The target was a DUF1476 domain-containing protein from Alphaproteobacteria.

Target sequence: MKTYDNPGKASEKKFVLEAQQEFKAESRRNKKLAVWVGELLGKSEKETKSYVTEVIMADMEEAGDEDVFRKIRADLDAANLDISDTVLRDRMRLLMEEAREEIAAEAGLL

Starting nanobody, numbered sequentially along the chain: QVQLVESGGGLVQVGGSLRLSCVVSGSSFSRRIMGWYRQAPGKRREMVADIDRRGYAIYAGSVKGRFTISRDNAKKTSYLQMNNVKPEDTGVYYCRLLSGGTYWGQGTQVTVSS

Here is the predicted structure of the unmutated complex.
Amino acid sequence: MKTYDNPGKASEKKFVLEAQQEFKAESRRNKKLAVWVGELLGKSEKETKSYVTEVIMADMEEAGDEDVFRKIRADLDAANLDISDTVLRDRMRLLMEEAREEIAAEAGLL
Amino acid sequence: QVQLVESGGGLVQVGGSLRLSCVVSGSSFSRRIMGWYRQAPGKRREMVADIDRRGYAIYAGSVKGRFTISRDNAKKTSYLQMNNVKPEDTGVYYCRLLSGGTYWGQGTQVTVSS
Repeated sequence: MKTYDNPGKASEKKFVLEAQQEFKAESRRNKKLAVWVGELLGKSEKETKSYVTEVIMADMEEAGDEDVFRKIRADLDAANLDISDTVLRDRMRLLMEEAREEIAAEAGLL
Repeated sequence: QVQLVESGGGLVQVGGSLRLSCVVSGSSFSRRIMGWYRQAPGKRREMVADIDRRGYAIYAGSVKGRFTISRDNAKKTSYLQMNNVKPEDTGVYYCRLLSGGTYWGQGTQVTVSS
């Protein structure tokens, strides 16, 4: 007999774990995105570390990715980089997929 | 322990061609963005090209139409085909693997001479 949790508690733990996983993945994606864009912008390693902070802070203002997208779009435009909105959104999605895979593997869920 | 080893650099005449290779060991190559960057003396390292796991490539404006990045996931190798090279292409070329950390190769020198 005896599990440590009843079914209701197991469902609550699963939900909390999944939300924590998604939060970790989003943070991981923002770092990946900031590194990628920082290098496109020609930033040094030191400047890129600062840029990571800027991107993470931009994401904290509202739910969803639009604040991050607008931040990156503005920075690319200021540098006259010819990267379309479609390409940027595709790379953001790809990096989020990578981040989710990494976080799941680190947690032993794959 | 991820290692990236570039090869194929050397002397090439203006208008000529050169193919760079980057072999990756110790990592999940196939899932990652691979890139080529270059640095001329006294300048910042700049992106030349990158390619994602689906094969979609992005190029710096200065090399678009002349350089082609590709990857062979079975060989864990990224390639940079440099055609119609110009003196401005002279520099040290670095392979890059974008992952949880930042991984770079040691670099390979490309010198374009007339």

All structures and binding effects here were computed from predictions of the interface, not measured.

## Mutant 1: D52L

Binder D52, in CDR2, lay against target R91 and L94 and formed a salt bridge with R91. With D52L, the binder was predicted to grip the target far worse. No reliable pose emerged, probably because leucine could not pair with the arginine's charge. The starting design was kept.

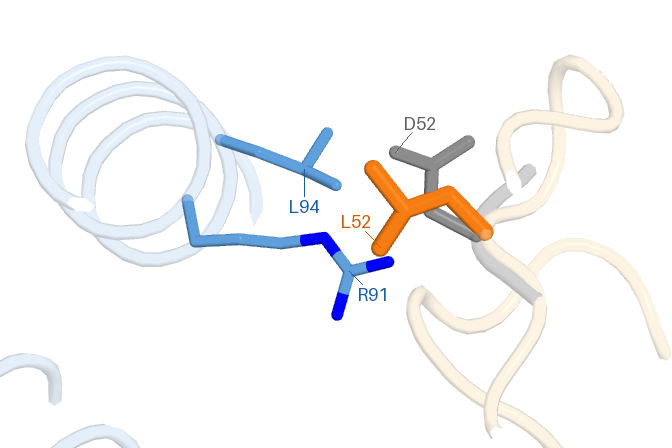
D52L overlaid on the earlier pose near target R91 and L94, with the old side chain gray, the new one orange and target residues blue. Throughout, dashed lines are the polar contacts of just the one model drawn; the text counts only contacts that most of the models share.

## Mutant 2: G100P

Binder G100, in CDR3, only grazed target K31, K32 and E102. G100P yielded a much looser binder in the prediction, with no dependable placement. Such faint contacts explained little, but proline may have blocked a backbone shape that glycine allowed.

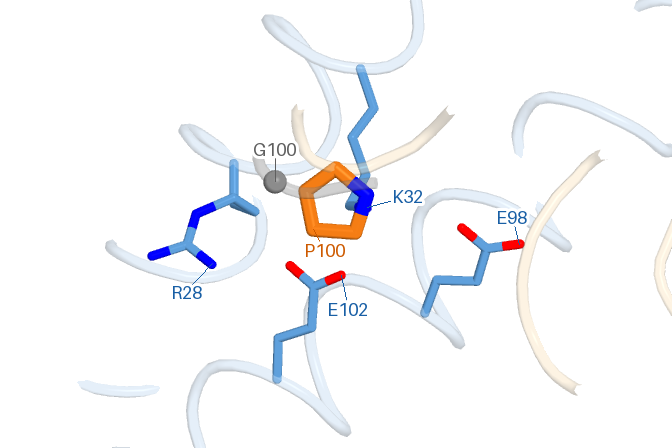
G100P overlaid on the earlier pose near target R28, K32, E98 and E102.

## Mutant 3: I58D

Binder I58, in CDR2, rested on target I83, V87 and R91. The binder with I58D was expected to bind far less avidly than the best design so far. Its pose was uncertain. Despite the nearby arginine, a carboxylate probably suited this largely hydrophobic patch poorly.

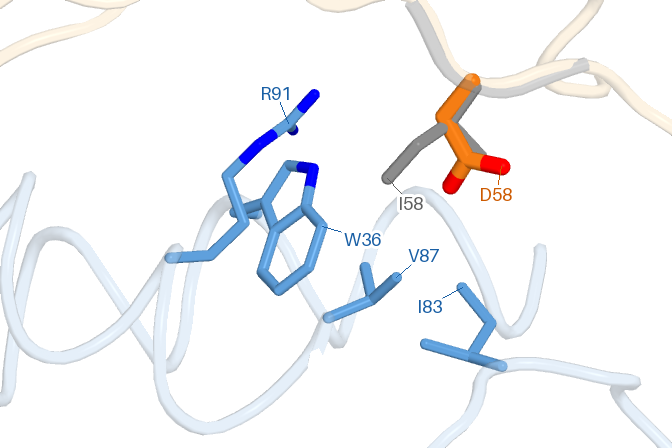
I58D overlaid on the earlier pose near target W36, I83, V87 and R91.

## Mutant 4: S99T

Binder S99, in CDR3, brushed target K32. S99T seemed to hurt predicted binding. The threonine lay against target E98 and hydrogen-bonded to it, so the contacts did not account for the loss.

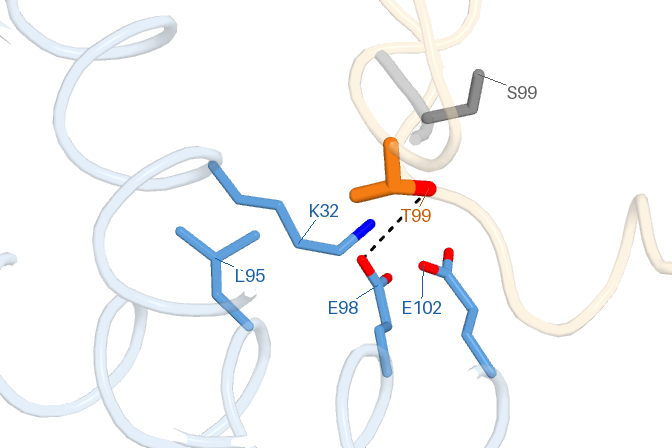
S99T near target K32, L95, E98 and E102.

## Mutant 5: R54E

Binder R54, in CDR2, made only faint contact with target L94. With R54E, the modelled grip was far worse, and no trustworthy pose was found. The reversed charge may have been repelled by nearby target E97, though no contact showed this.

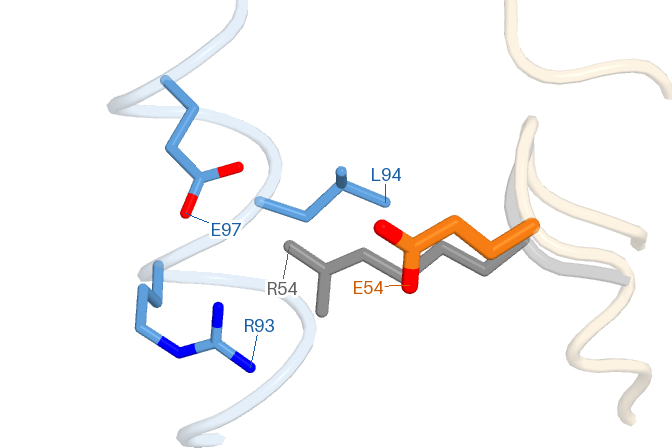
R54E overlaid on the earlier pose near target R93, L94 and E97.

## Mutant 6: Y56H

Binder Y56, in CDR2, leaned on target V87 and made a backbone hydrogen bond to target R91. Y56H yielded a binder predicted to be about equivalent to the best design so far. Histidine kept the bond but lost the V87 contact, suggesting that this packing mattered little. Tyrosine stayed.

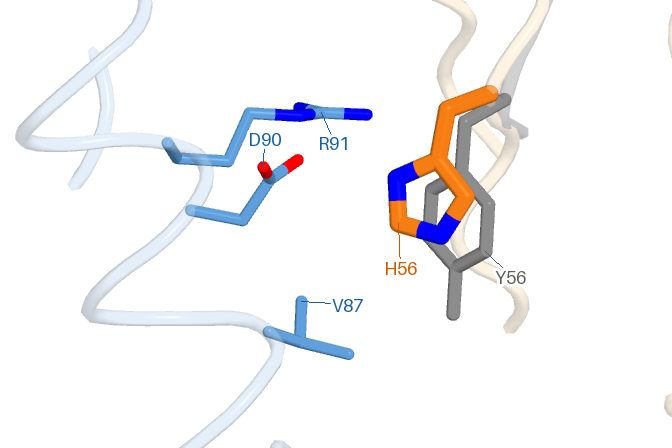
Y56H near target V87, D90 and R91.

## Mutant 7: R32Y

Binder R32, in CDR1, formed a salt bridge with target E102 but sat close to the positive target K32. The binder with R32Y was expected to bind more avidly. Tyrosine hydrogen-bonded to E102, probably keeping a useful partner while relieving the repulsion. This mutant became the best design so far.

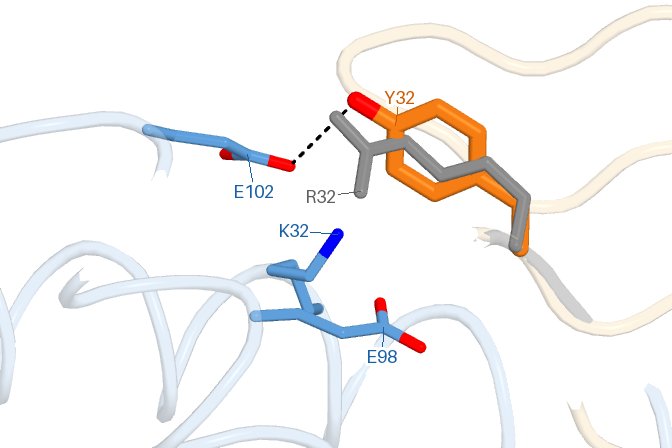
R32Y near target K32, E98 and E102.

## Mutant 8: R96Q

Binder R96, in CDR3, lay against target E39 and formed a salt bridge with it. R96Q seemed to hurt predicted binding badly. The complex had no reliable pose, plausibly because neutral glutamine could not replace the ion pair.

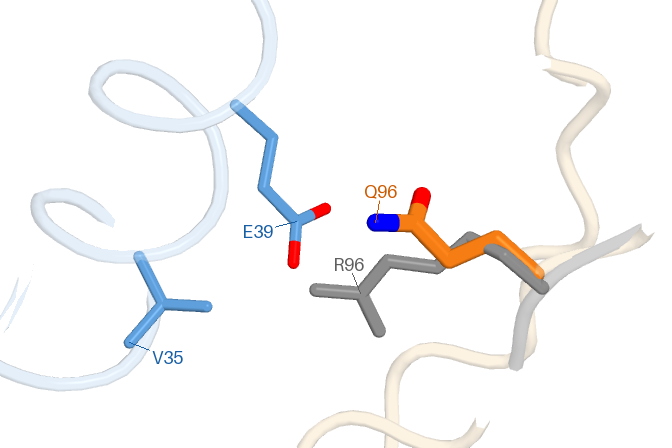
R96Q overlaid on the earlier pose near target V35 and E39.

## Mutant 9: I58V

In the best design so far, binder I58 nestled against target W36, V87 and R91. With I58V, the computed grip was far worse. Valine only skimmed target I83, V87 and R91. Together with I58D, this suggested that the patch needed a hydrophobic side chain with enough reach to fill it.

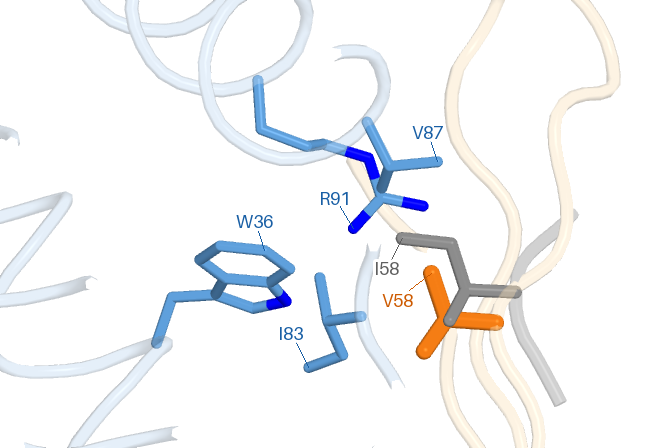
I58V near target W36, I83, V87 and R91.

## Mutant 10: M34I

Binder M34, in CDR1, had no consistent contact with the target. M34I yielded a tighter binder in the prediction. Isoleucine made no stable contact either, and binder L98 lost its contact with target V35. The interface did not explain the gain, which may have come from packing inside the nanobody. The best design so far now carried R32Y and M34I.

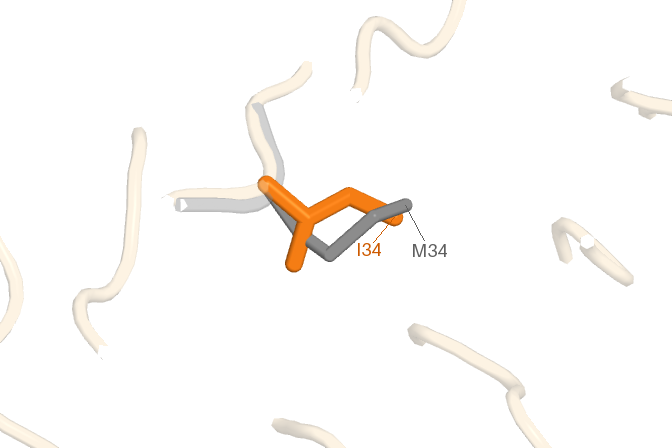
M34I, with no target residue close enough to be drawn.

## Mutant 11: L98N

Binder L98, in CDR3, rested on target W36. The binder with L98N was expected to bind less avidly than the best design so far. Asparagine still met W36, but a polar amide was probably a poorer partner for the aromatic ring.

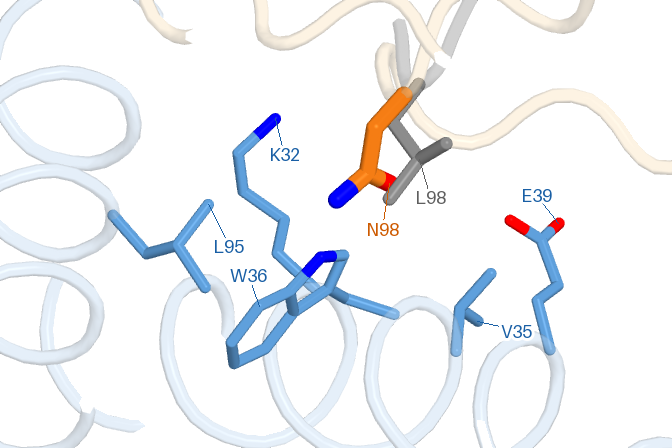
L98N near target K32, V35, W36, E39 and L95.

## Mutant 12: R53F

Binder R53, in CDR2, lay along target L94 and formed a salt bridge with target E101. R53F seemed to hurt modelled binding severely. Phenylalanine found no lasting contact. Binder Y32 also lost its hydrogen bond to target E102, and binder W104 its contact with target E39, suggesting that the arginine had helped seat the wider interface.

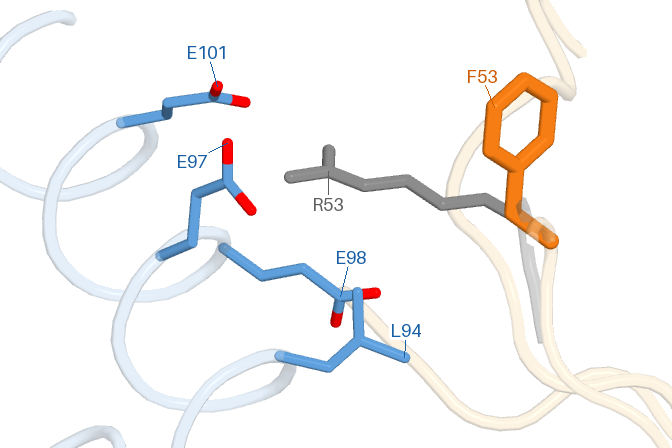
R53F near target L94, E97, E98 and E101.

## Mutant 13: R96K

This substitution returned to binder R96, which touched target E39 and paired with its charge. With R96K, the binder was predicted to grip worse. Lysine kept both interactions, leaving the loss unexplained by contacts. It fared better than glutamine had, so charge probably mattered, with arginine's broad guanidinium group perhaps adding a better fit.

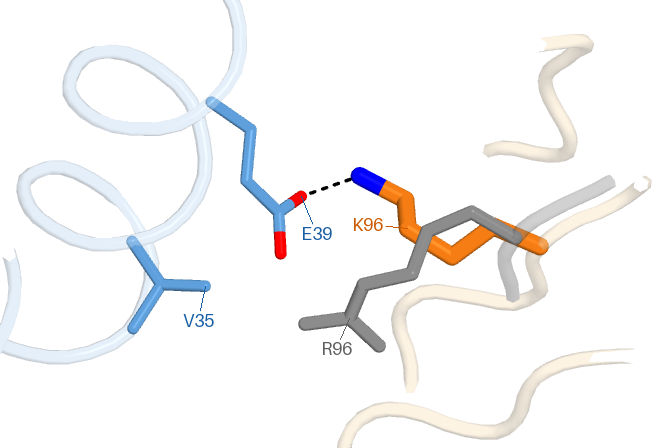
R96K near target V35 and E39.

## Mutant 14: Y32D

Binder Y32 now lay against target E98 and hydrogen-bonded to target E102. Y32D yielded a much looser binder in the prediction. Aspartate held no consistent contact, probably because it was short and shared the charge of both glutamates.

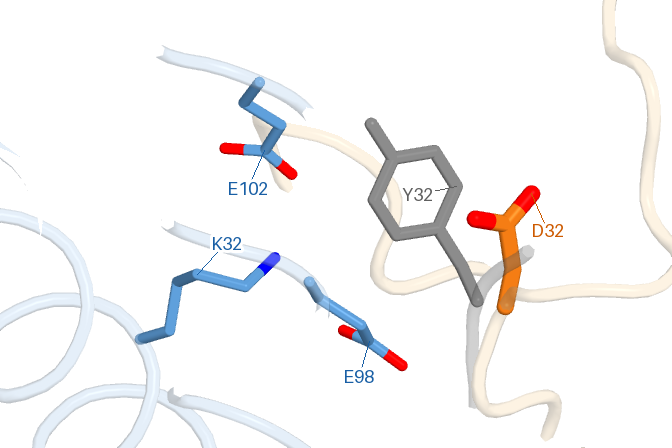
Y32D near target K32, E98 and E102.

## Mutant 15: Y32R

This substitution replaced the binder tyrosine touching target E98 and E102 with the original arginine, keeping M34I. The binder with Y32R was expected to bind far less avidly than the best design so far. Arginine lay against E98 and formed salt bridges with both glutamates, but again sat near target K32. That repulsion may have outweighed the ion pairs.

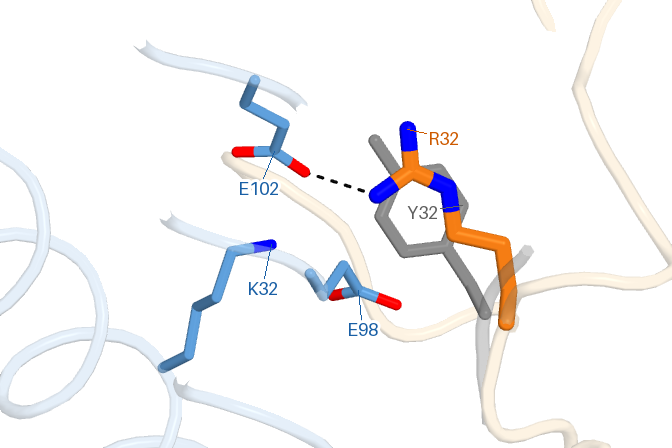
Y32R near target K32, E98 and E102.

## Mutant 16: D50L

Binder D50, in CDR2, hydrogen-bonded to target W36 and formed a salt bridge with target R91. D50L seemed to hurt predicted binding greatly, and the binder could not be placed with confidence. Leucine could make neither bond. As with D52L, removing an acidic partner of R91 was the likely cause.

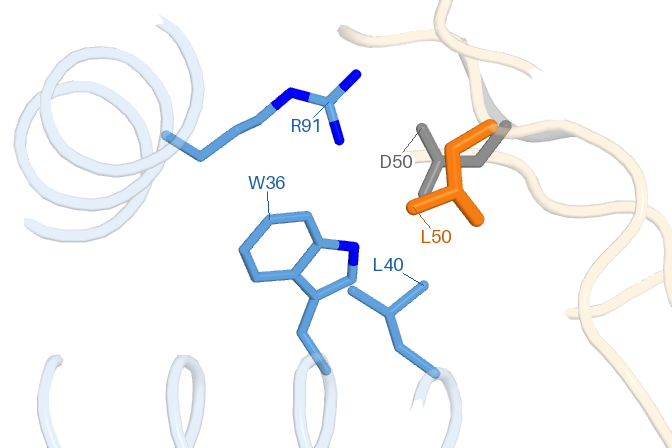
D50L overlaid on the earlier pose near target W36, L40 and R91.

## Mutant 17: Y32W

Here tryptophan replaced binder Y32, which rested on target E98 and hydrogen-bonded to target E102. With Y32W, the computed grip was far worse. The new ring only grazed E98 and lost the bond, while binder I58 came off target W36 and binder W104 off target E39. A neutral aromatic was apparently not enough, and tyrosine's size and hydroxyl probably both mattered.

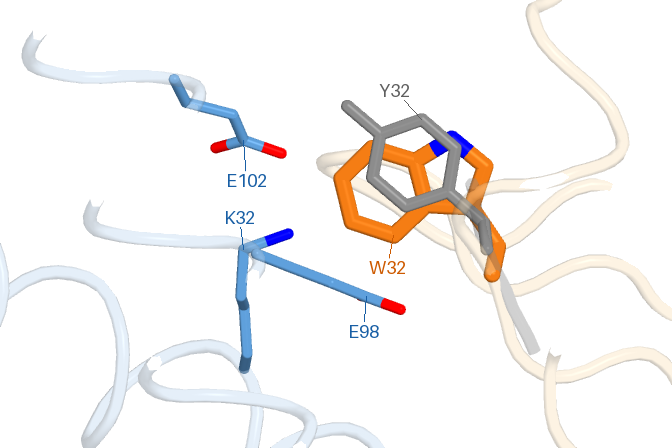
Y32W near target K32, E98 and E102.

## The final design and what the target wanted

The best design overall carried R32Y and M34I. It was predicted to bind far better than the start, with a confidently modelled interface.

Final sequence: QVQLVESGGGLVQVGGSLRLSCVVSGSSFSRYIIGWYRQAPGKRREMVADIDRRGYAIYAGSVKGRFTISRDNAKKTSYLQMNNVKPEDTGVYYCRLLSGGTYWGQGTQVTVSS

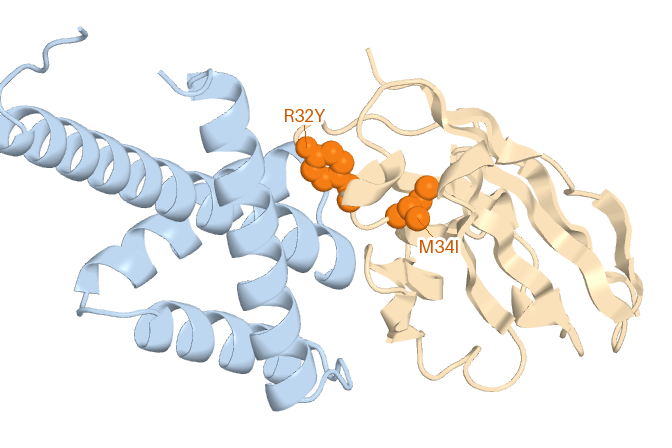
The final complex, with the target pale blue, the binder pale orange and the side chains changed from the start as orange spheres.

The predictions favored matched charges on the target's helices: binder aspartates at 50 and 52 for target R91, and binder arginines at 53 for target E101 and at 96 for target E39, where even lysine fell short. They favored hydrophobic side chains around target W36 and V87, namely binder I58 and L98. Where target K32 lay near E98 and E102, they preferred a neutral, hydrogen-bonding tyrosine at binder position 32. Isoleucine was favored at binder position 34 without steady target contact, and binder position 56 tolerated histidine.

Other binder contacts went untested: R31 with target E101, I33 with target R91 and L94, Y37 and W104 with target E39, M47 with target L40, and R44 with target G42 and E47.

In the binder, the predictions argued against neutralizing the charged anchors tested, shrinking I58, making I58 or L98 polar, and placing a charge or tryptophan at 32. They also disfavored glutamate at 54, threonine at 99 and proline at 100, although the original residues there had hardly touched the target.